Mutations in a minibinder against a Streptomyces thioredoxin family protein

The target was a thioredoxin family protein from Streptomyces, with this sequence: MPEMITVTDADFEKVLRQDGSGKPVLVYFWADWAGPCQHFTPIVKEIAEARHDIVVAGAHADDNPKAVEQFGVRGIPTVLLFEGGQRVGGLNGAVPKKEIERLLPQQ

The starting minibinder had this sequence: MIKISSFKDDDGNTLYAVVEQEGDKINVAVYDEDGNLLGSKEEPVPKEGSKLVNARFVGADDGDYTVFAYFLDPDDELNPMLKKKMVKIPKLNQ

Computed backbone of the complex, before any changes:
């Protein structure tokens, strides 16, 4: 079932590499204590359910402090797009769903 | 505004970061379990008018403690975001 998976610092790099499937990985940095995530998380989950051609991974800020620092995450929510383990795009803040869709590869 | 976050070091000791905002600056102080001050640092907020919402004590190494402070910018209505500021607090002694 194509749902948002969970990533932590312990498995972050493994999730980005995705065993050779070739799928892009959209990483959503969030926290339950961050008010803007209340309305943004459902939007990201809708994308995860609709897009079988990508992996959507939720990275809670408390469980990913190293990734937050490593990738220069300046705030939450933030989404970053990875291809082949490399960051190729991203958006900051609780942006409209269409902006996330514009970031993603066309089907 | 005061936010507190704890961190358990590699030896199992619990340390506490206390982040206090006054106006457009914050003071970040790190304490041990007995209340001894281990380090402190004053930092500006990331933008005038920012409000401290949370803090996370995320690490300690040989020279520094690392605390993330999170702020809400009251003027950012279109794409609301808690902005992160990393604070490195030098250890007072070794």
């Amino acid at each position: 079932m194509p749902e948002m998976i969970t990533v932590t610092d312990a498995d972050f790099e493994k999730v980005l590499r995705q065993d050779g499937s070739g799928k892009p990985v959209l990483v959503y940095f969030w926290a339950d204590w961050a008010g803007p995530c209340q309305h943004f998380t459902p939007i990201v989950k809708e994308i995860a359910e609709a897009r079988h051609d990508i992996v959507v991974a939720g990275a809670h800020a408390d469980d990913n402090p190293k990734a937050v620092e490593q990738f220069g995450v300046r705030g939450i929510p933030t989404v970053l797009l990875f291809e082949g383990g490399q960051r190729v795009g991203g958006l900051n803040g609780a942006v409209p769903k269409k902006e996330i869709e514009r970031l993603l590869p066309q089907q | 505004m005061i936010k507190i976050s704890s961190f358990k070091d590699d030896d199992g000791n619990t340390l506490y970061a206390v982040v206090e905002q006054e106006g457009d600056k914050i003071n970040v102080a790190v304490y041990d379990e007995d209340g001894n001050l281990l380090g402190s640092k004053e930092e500006p907020v990331p933008k005038e008018g920012s409000k401290l919402v949370n803090a996370r004590f995320v690490g300690a190494d040989d020279g520094d403690y690392t605390v993330f402070a999170y702020f809400l910018d009251p003027d950012d209505e279109l794409n609301p975001m808690l902005k992160k500021k990393m604070v490195k607090i030098p250890k007072l002694n070794q």

All structures and outcomes described here were predicted computationally, and none was checked by experiment.

1. The first mutation was P80T, at a binder loop proline that lay against target P36 and A94 and made a backbone hydrogen bond with A94. The predicted effect was strongly positive, and this mutant replaced the starting design as the reference. Threonine kept the hydrogen bond but gave up the packing, while binder K88 gained a salt bridge to target E69 and binder N79 lost contact with target V95. Removing the rigid proline may have let the binder settle into a better position.

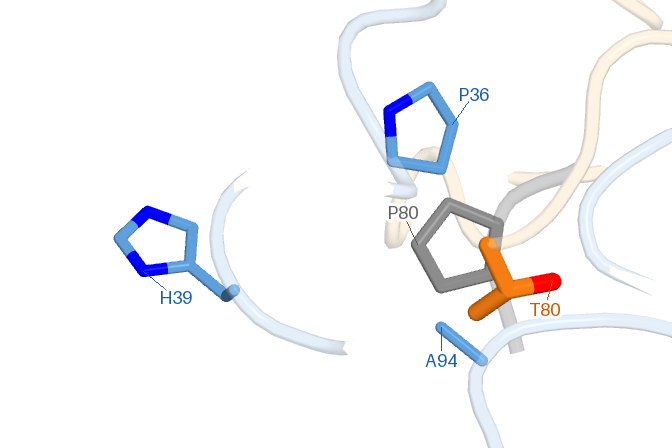
Binder mutation P80T, with the old side chain in gray, the new one in orange, and target P36, H39 and A94 in blue. Throughout, dashed lines are the polar contacts of just the one model drawn; a bond that most other predictions lack is treated as absent in the text.

2. Binder R56, on strand 5, rested on target W33 and formed a salt bridge with target D62. R56S was predicted to be highly deleterious. No reliable binding pose emerged, probably because serine has neither the reach to cover the tryptophan ring nor the charge to pair with the aspartate.

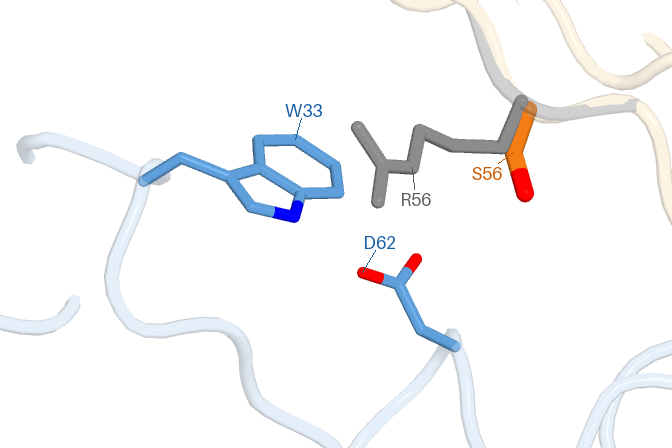
R56S superimposed on the reference pose, with target W33 and D62.

3. M81D replaced a binder loop methionine that touched target G75, I76, N92 and G93. Its predicted effect was strongly negative, and the complex could not be modelled with confidence. A short, charged side chain would presumably pay heavily for shedding water against these uncharged residues.

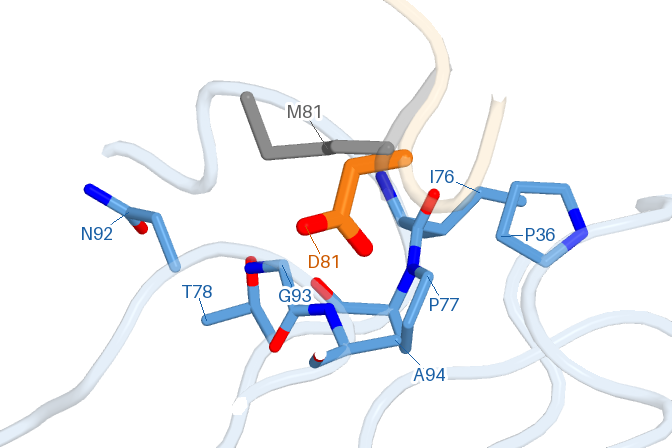
M81D overlaid on the reference pose, near target I76, P77, N92 and G93.

4. On binder strand 5, V58F enlarged a valine that contacted P65 in a target helix. The mutation was predicted to be deleterious. Phenylalanine reached target K66 and E69 as well as P65, but binder F68 lost its contact with P65, and binder M86 and K88 lost theirs with E69. The ring seemed to win its contacts by crowding out its neighbours.

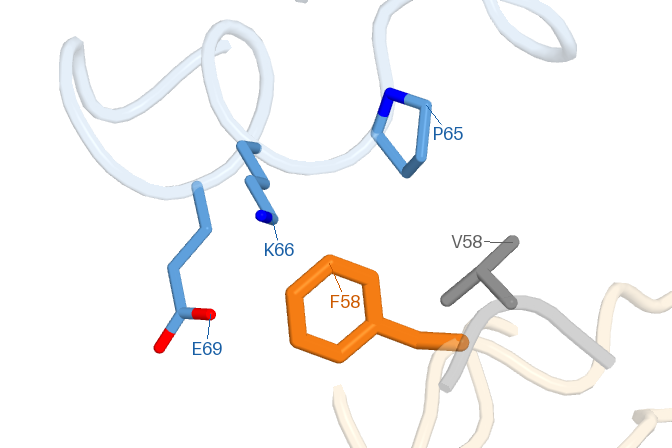
V58F beside target P65, K66 and E69.

5. R56L put a hydrophobic residue in place of the binder arginine that engaged target W33 and D62. The predicted effect was large and negative, with no dependable pose. Taken with the serine mutant, this suggested that a nonpolar surface for W33 was not enough, and that arginine's length, charge or both mattered.

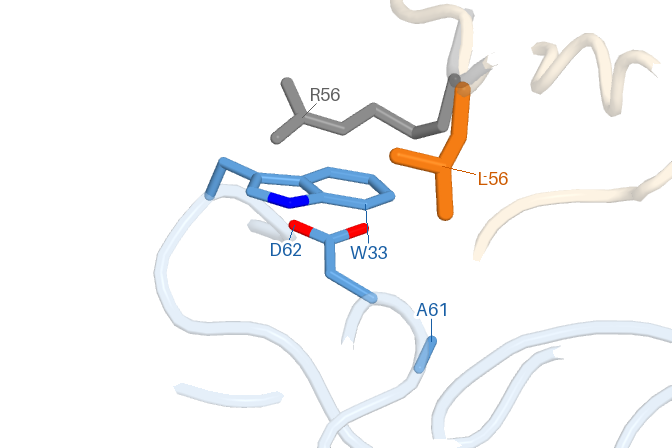
R56L placed on the reference pose, with target W33, A61 and D62.

6. M81Q exchanged the binder methionine lying against target G75, I76, N92 and G93 for an uncharged polar residue of similar length. It was predicted to be severely deleterious, and the binder's placement became uncertain. In this reference, at least, the interface appeared to depend on methionine's nonpolar packing.

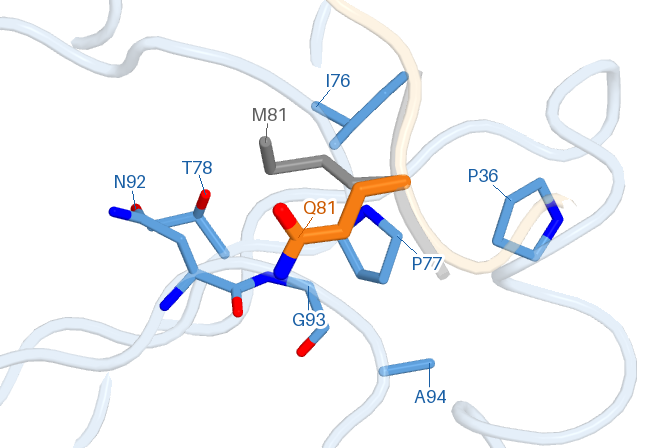
M81Q superimposed on the reference pose, near target I76, P77, N92 and G93.

7. Next along the binder loop, L82 nestled against target W33, A34 and P36, with its backbone hydrogen-bonded to that of target I76. L82K had a strongly negative predicted effect. There was no trustworthy pose to inspect, but the likely cost was bringing a charge onto a hydrophobic patch.

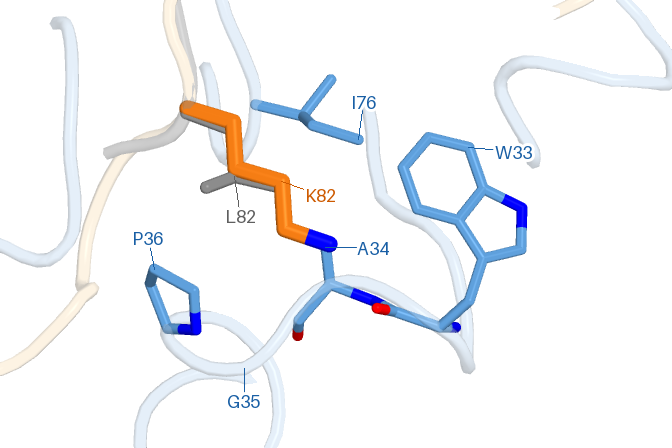
L82K overlaid on the reference pose, with target W33, A34, P36 and I76.

8. K84Y changed a lysine on binder strand 7 that touched target V68 and R74 and hydrogen-bonded to the target backbone at V73 and R74. It was predicted to be neutral and was not carried forward. Tyrosine kept those interactions and added packing against target V73 and G75. Binder V58 also reached target D62, while binder L82 slipped off target W33, so gains and losses may have cancelled.

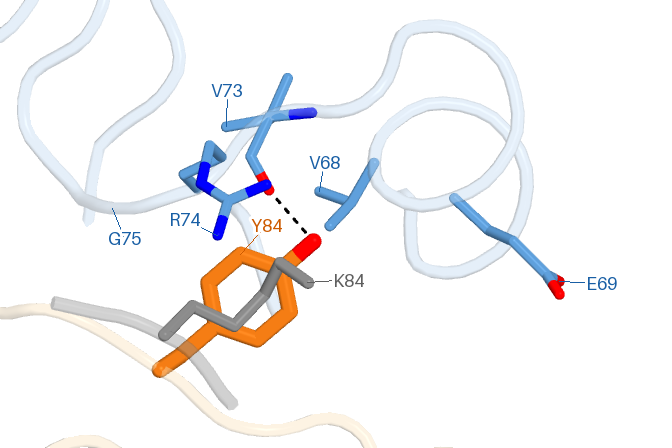
K84Y among target V68, E69, V73, R74 and G75.

9. G63D altered a binder loop glycine that had no consistent contact with the target. The mutation was predicted to be beneficial and joined P80T in the reference. Aspartate made no lasting contact either, and binder L82 lost its packing on target W33, so the contacts did not explain the gain.

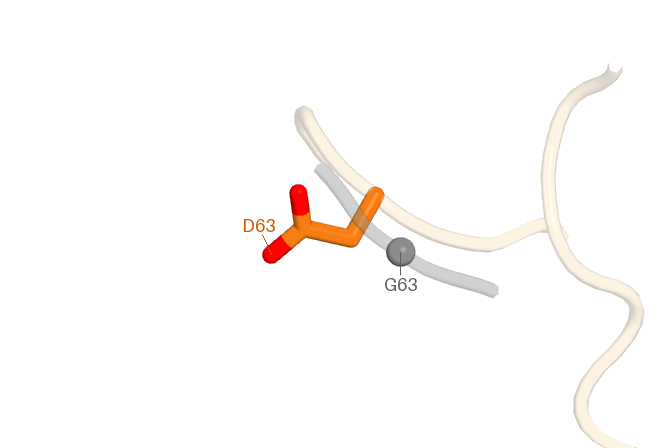
G63D in its binder loop, with no target residue near enough to be drawn.

10. Binder F68, on strand 6, leaned on the target helix at P65 and V68. For F68I, the predicted effect was strongly negative, and no convincing complex was obtained. Isoleucine is also hydrophobic, so what went missing was probably the reach and flat face of the ring.

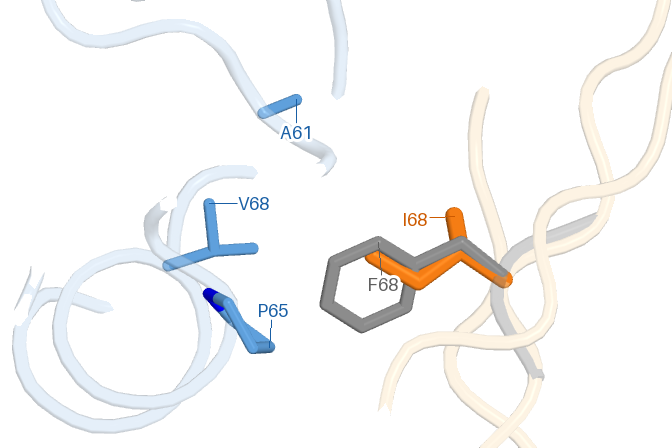
F68I placed on the reference pose, with target A61, P65 and V68.

11. On the same binder strand, Y70E replaced a tyrosine that lay against target W33 and I76. This was predicted to be highly deleterious, leaving the pose unresolved. Glutamate would remove the aromatic surface and set a carboxylate beside hydrophobic side chains, either of which could have been responsible.

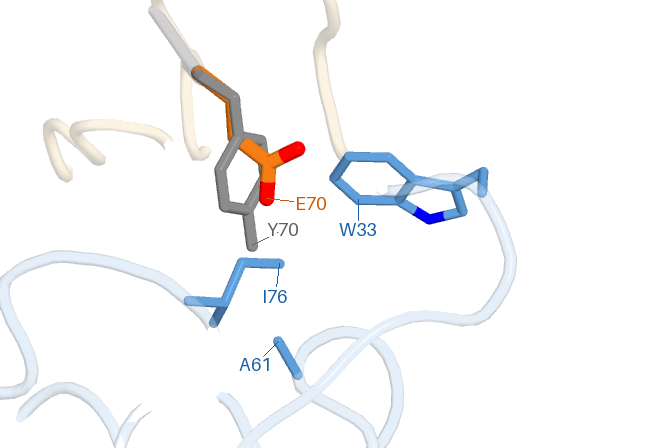
Y70E overlaid on the reference pose, with target W33, A61 and I76.

12. K84L substituted leucine for the binder lysine that touched target V68 and R74 and bonded to the backbone of target V73 and R74. The predicted effect was positive, and the reference now carried P80T, G63D and K84L. Leucine lost the bond to V73 but kept the rest, while binder V58 gained contact with target D62, and binder F68 with target A61 and D62. A compact, uncharged side chain beside target V68 and R74 may have let the binder's strands sit closer to the helix.

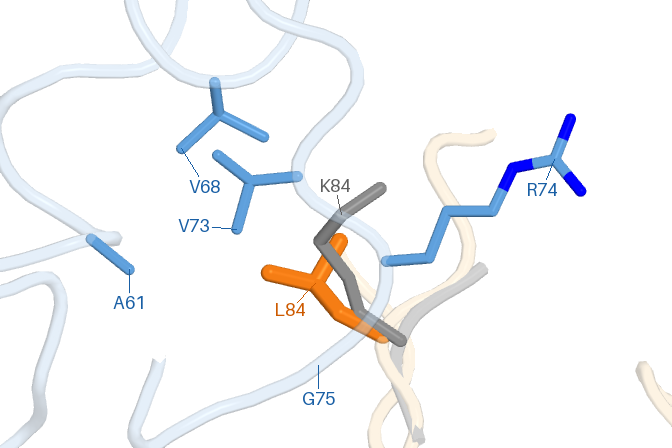
K84L among target A61, V68, V73, R74 and G75.

13. Further along strand 7, binder K88 formed a salt bridge with target E69. K88R was predicted to be neutral, so lysine stayed. Arginine made the same bridge, suggesting that either positive side chain could serve.

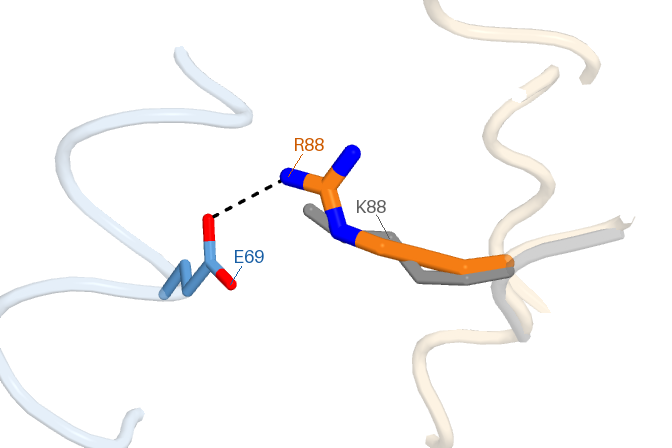
K88R beside target E69.

14. M81Q was made again, now alongside G63D and K84L, with the binder methionine still touching target G75, I76, N92 and G93. This time the predicted effect was negligible, and the reference kept methionine. Glutamine retained only the G93 contact, and binder R56 lost its packing on target W33. The intervening mutations may have steadied the complex enough to tolerate these losses, though their separate contributions could not be told apart.

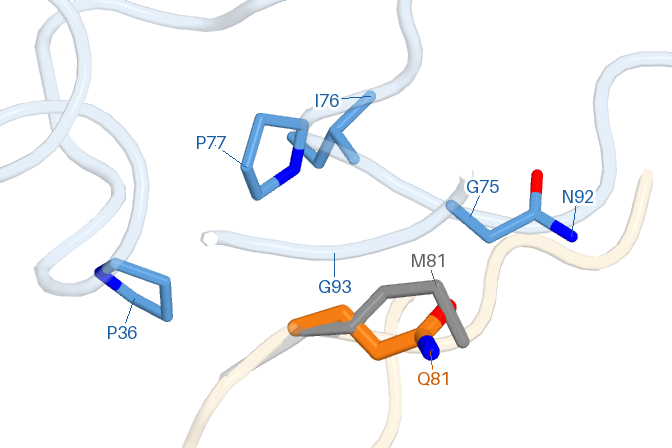
M81Q near target G75, I76, N92 and G93.

15. L84F placed a ring where the binder leucine met target V68 and R74. It was predicted to be deleterious. Phenylalanine kept those contacts and the backbone bond to R74 and spread onto target V73 and G75, while binder M86 reached target P65. The added contacts did not account for the decline, though a bulky ring may have fitted less comfortably than leucine, consistent with tyrosine bringing no gain over lysine.

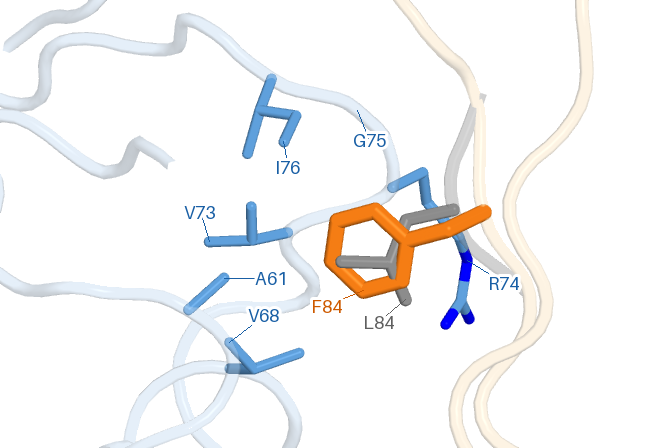
L84F among target V68, V73, R74 and G75.

16. In the reference, binder Y70 touched target W33, D62 and I76 and hydrogen-bonded to D62. The predicted effect of Y70K was strongly negative, with no well-defined pose. Lysine could in principle have paired with D62, but as both charges fared badly here, the tyrosine ring was probably what mattered.

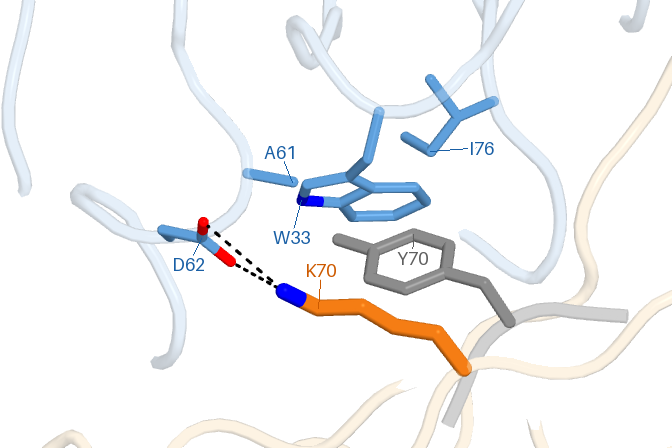
Y70K superimposed on the reference pose, with target W33, A61, D62 and I76.

The best design of the series combined P80T, G63D and K84L. It had a confidently modelled interface and was predicted to be far better than the starting design.

Its sequence was: MIKISSFKDDDGNTLYAVVEQEGDKINVAVYDEDGNLLGSKEEPVPKEGSKLVNARFVGADDDDYTVFAYFLDPDDELNTMLKLKMVKIPKLNQ

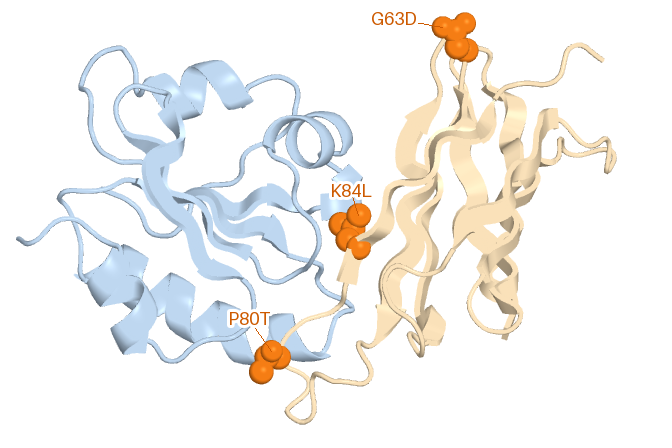
The final complex, with the target in pale blue, the binder in pale orange and the side chains that differ from the start as orange spheres.

Against this target, the predictions favored a binder that covered target W33 and the nearby helix with well-fitted side chains. Binder position 56 called for arginine, spanning target W33 and D62, and position 70 for tyrosine, against target W33, D62 and I76. Phenylalanine was preferred at binder position 68, over target P65 and V68, and leucine at 82, on target W33, A34 and P36. Backbone hydrogen bonds from binder residues 80, 82 and 84 to target A94, I76 and R74, respectively, completed the modelled core.

Around that core, the predictions favored threonine over proline at binder position 80, leucine at 84 and, for reasons the contacts left open, aspartate at 63. Either lysine or arginine at binder position 88 suited target E69. Methionine was the safest choice at binder position 81, since glutamine was tolerated only in an otherwise improved design. The changes to avoid in the binder, on these predictions, were charges at 70, 81 or 82, shorter uncharged residues at 56, loss of the ring at 68, and phenylalanine at 58 or 84, where touching more of the target came with a poorer result.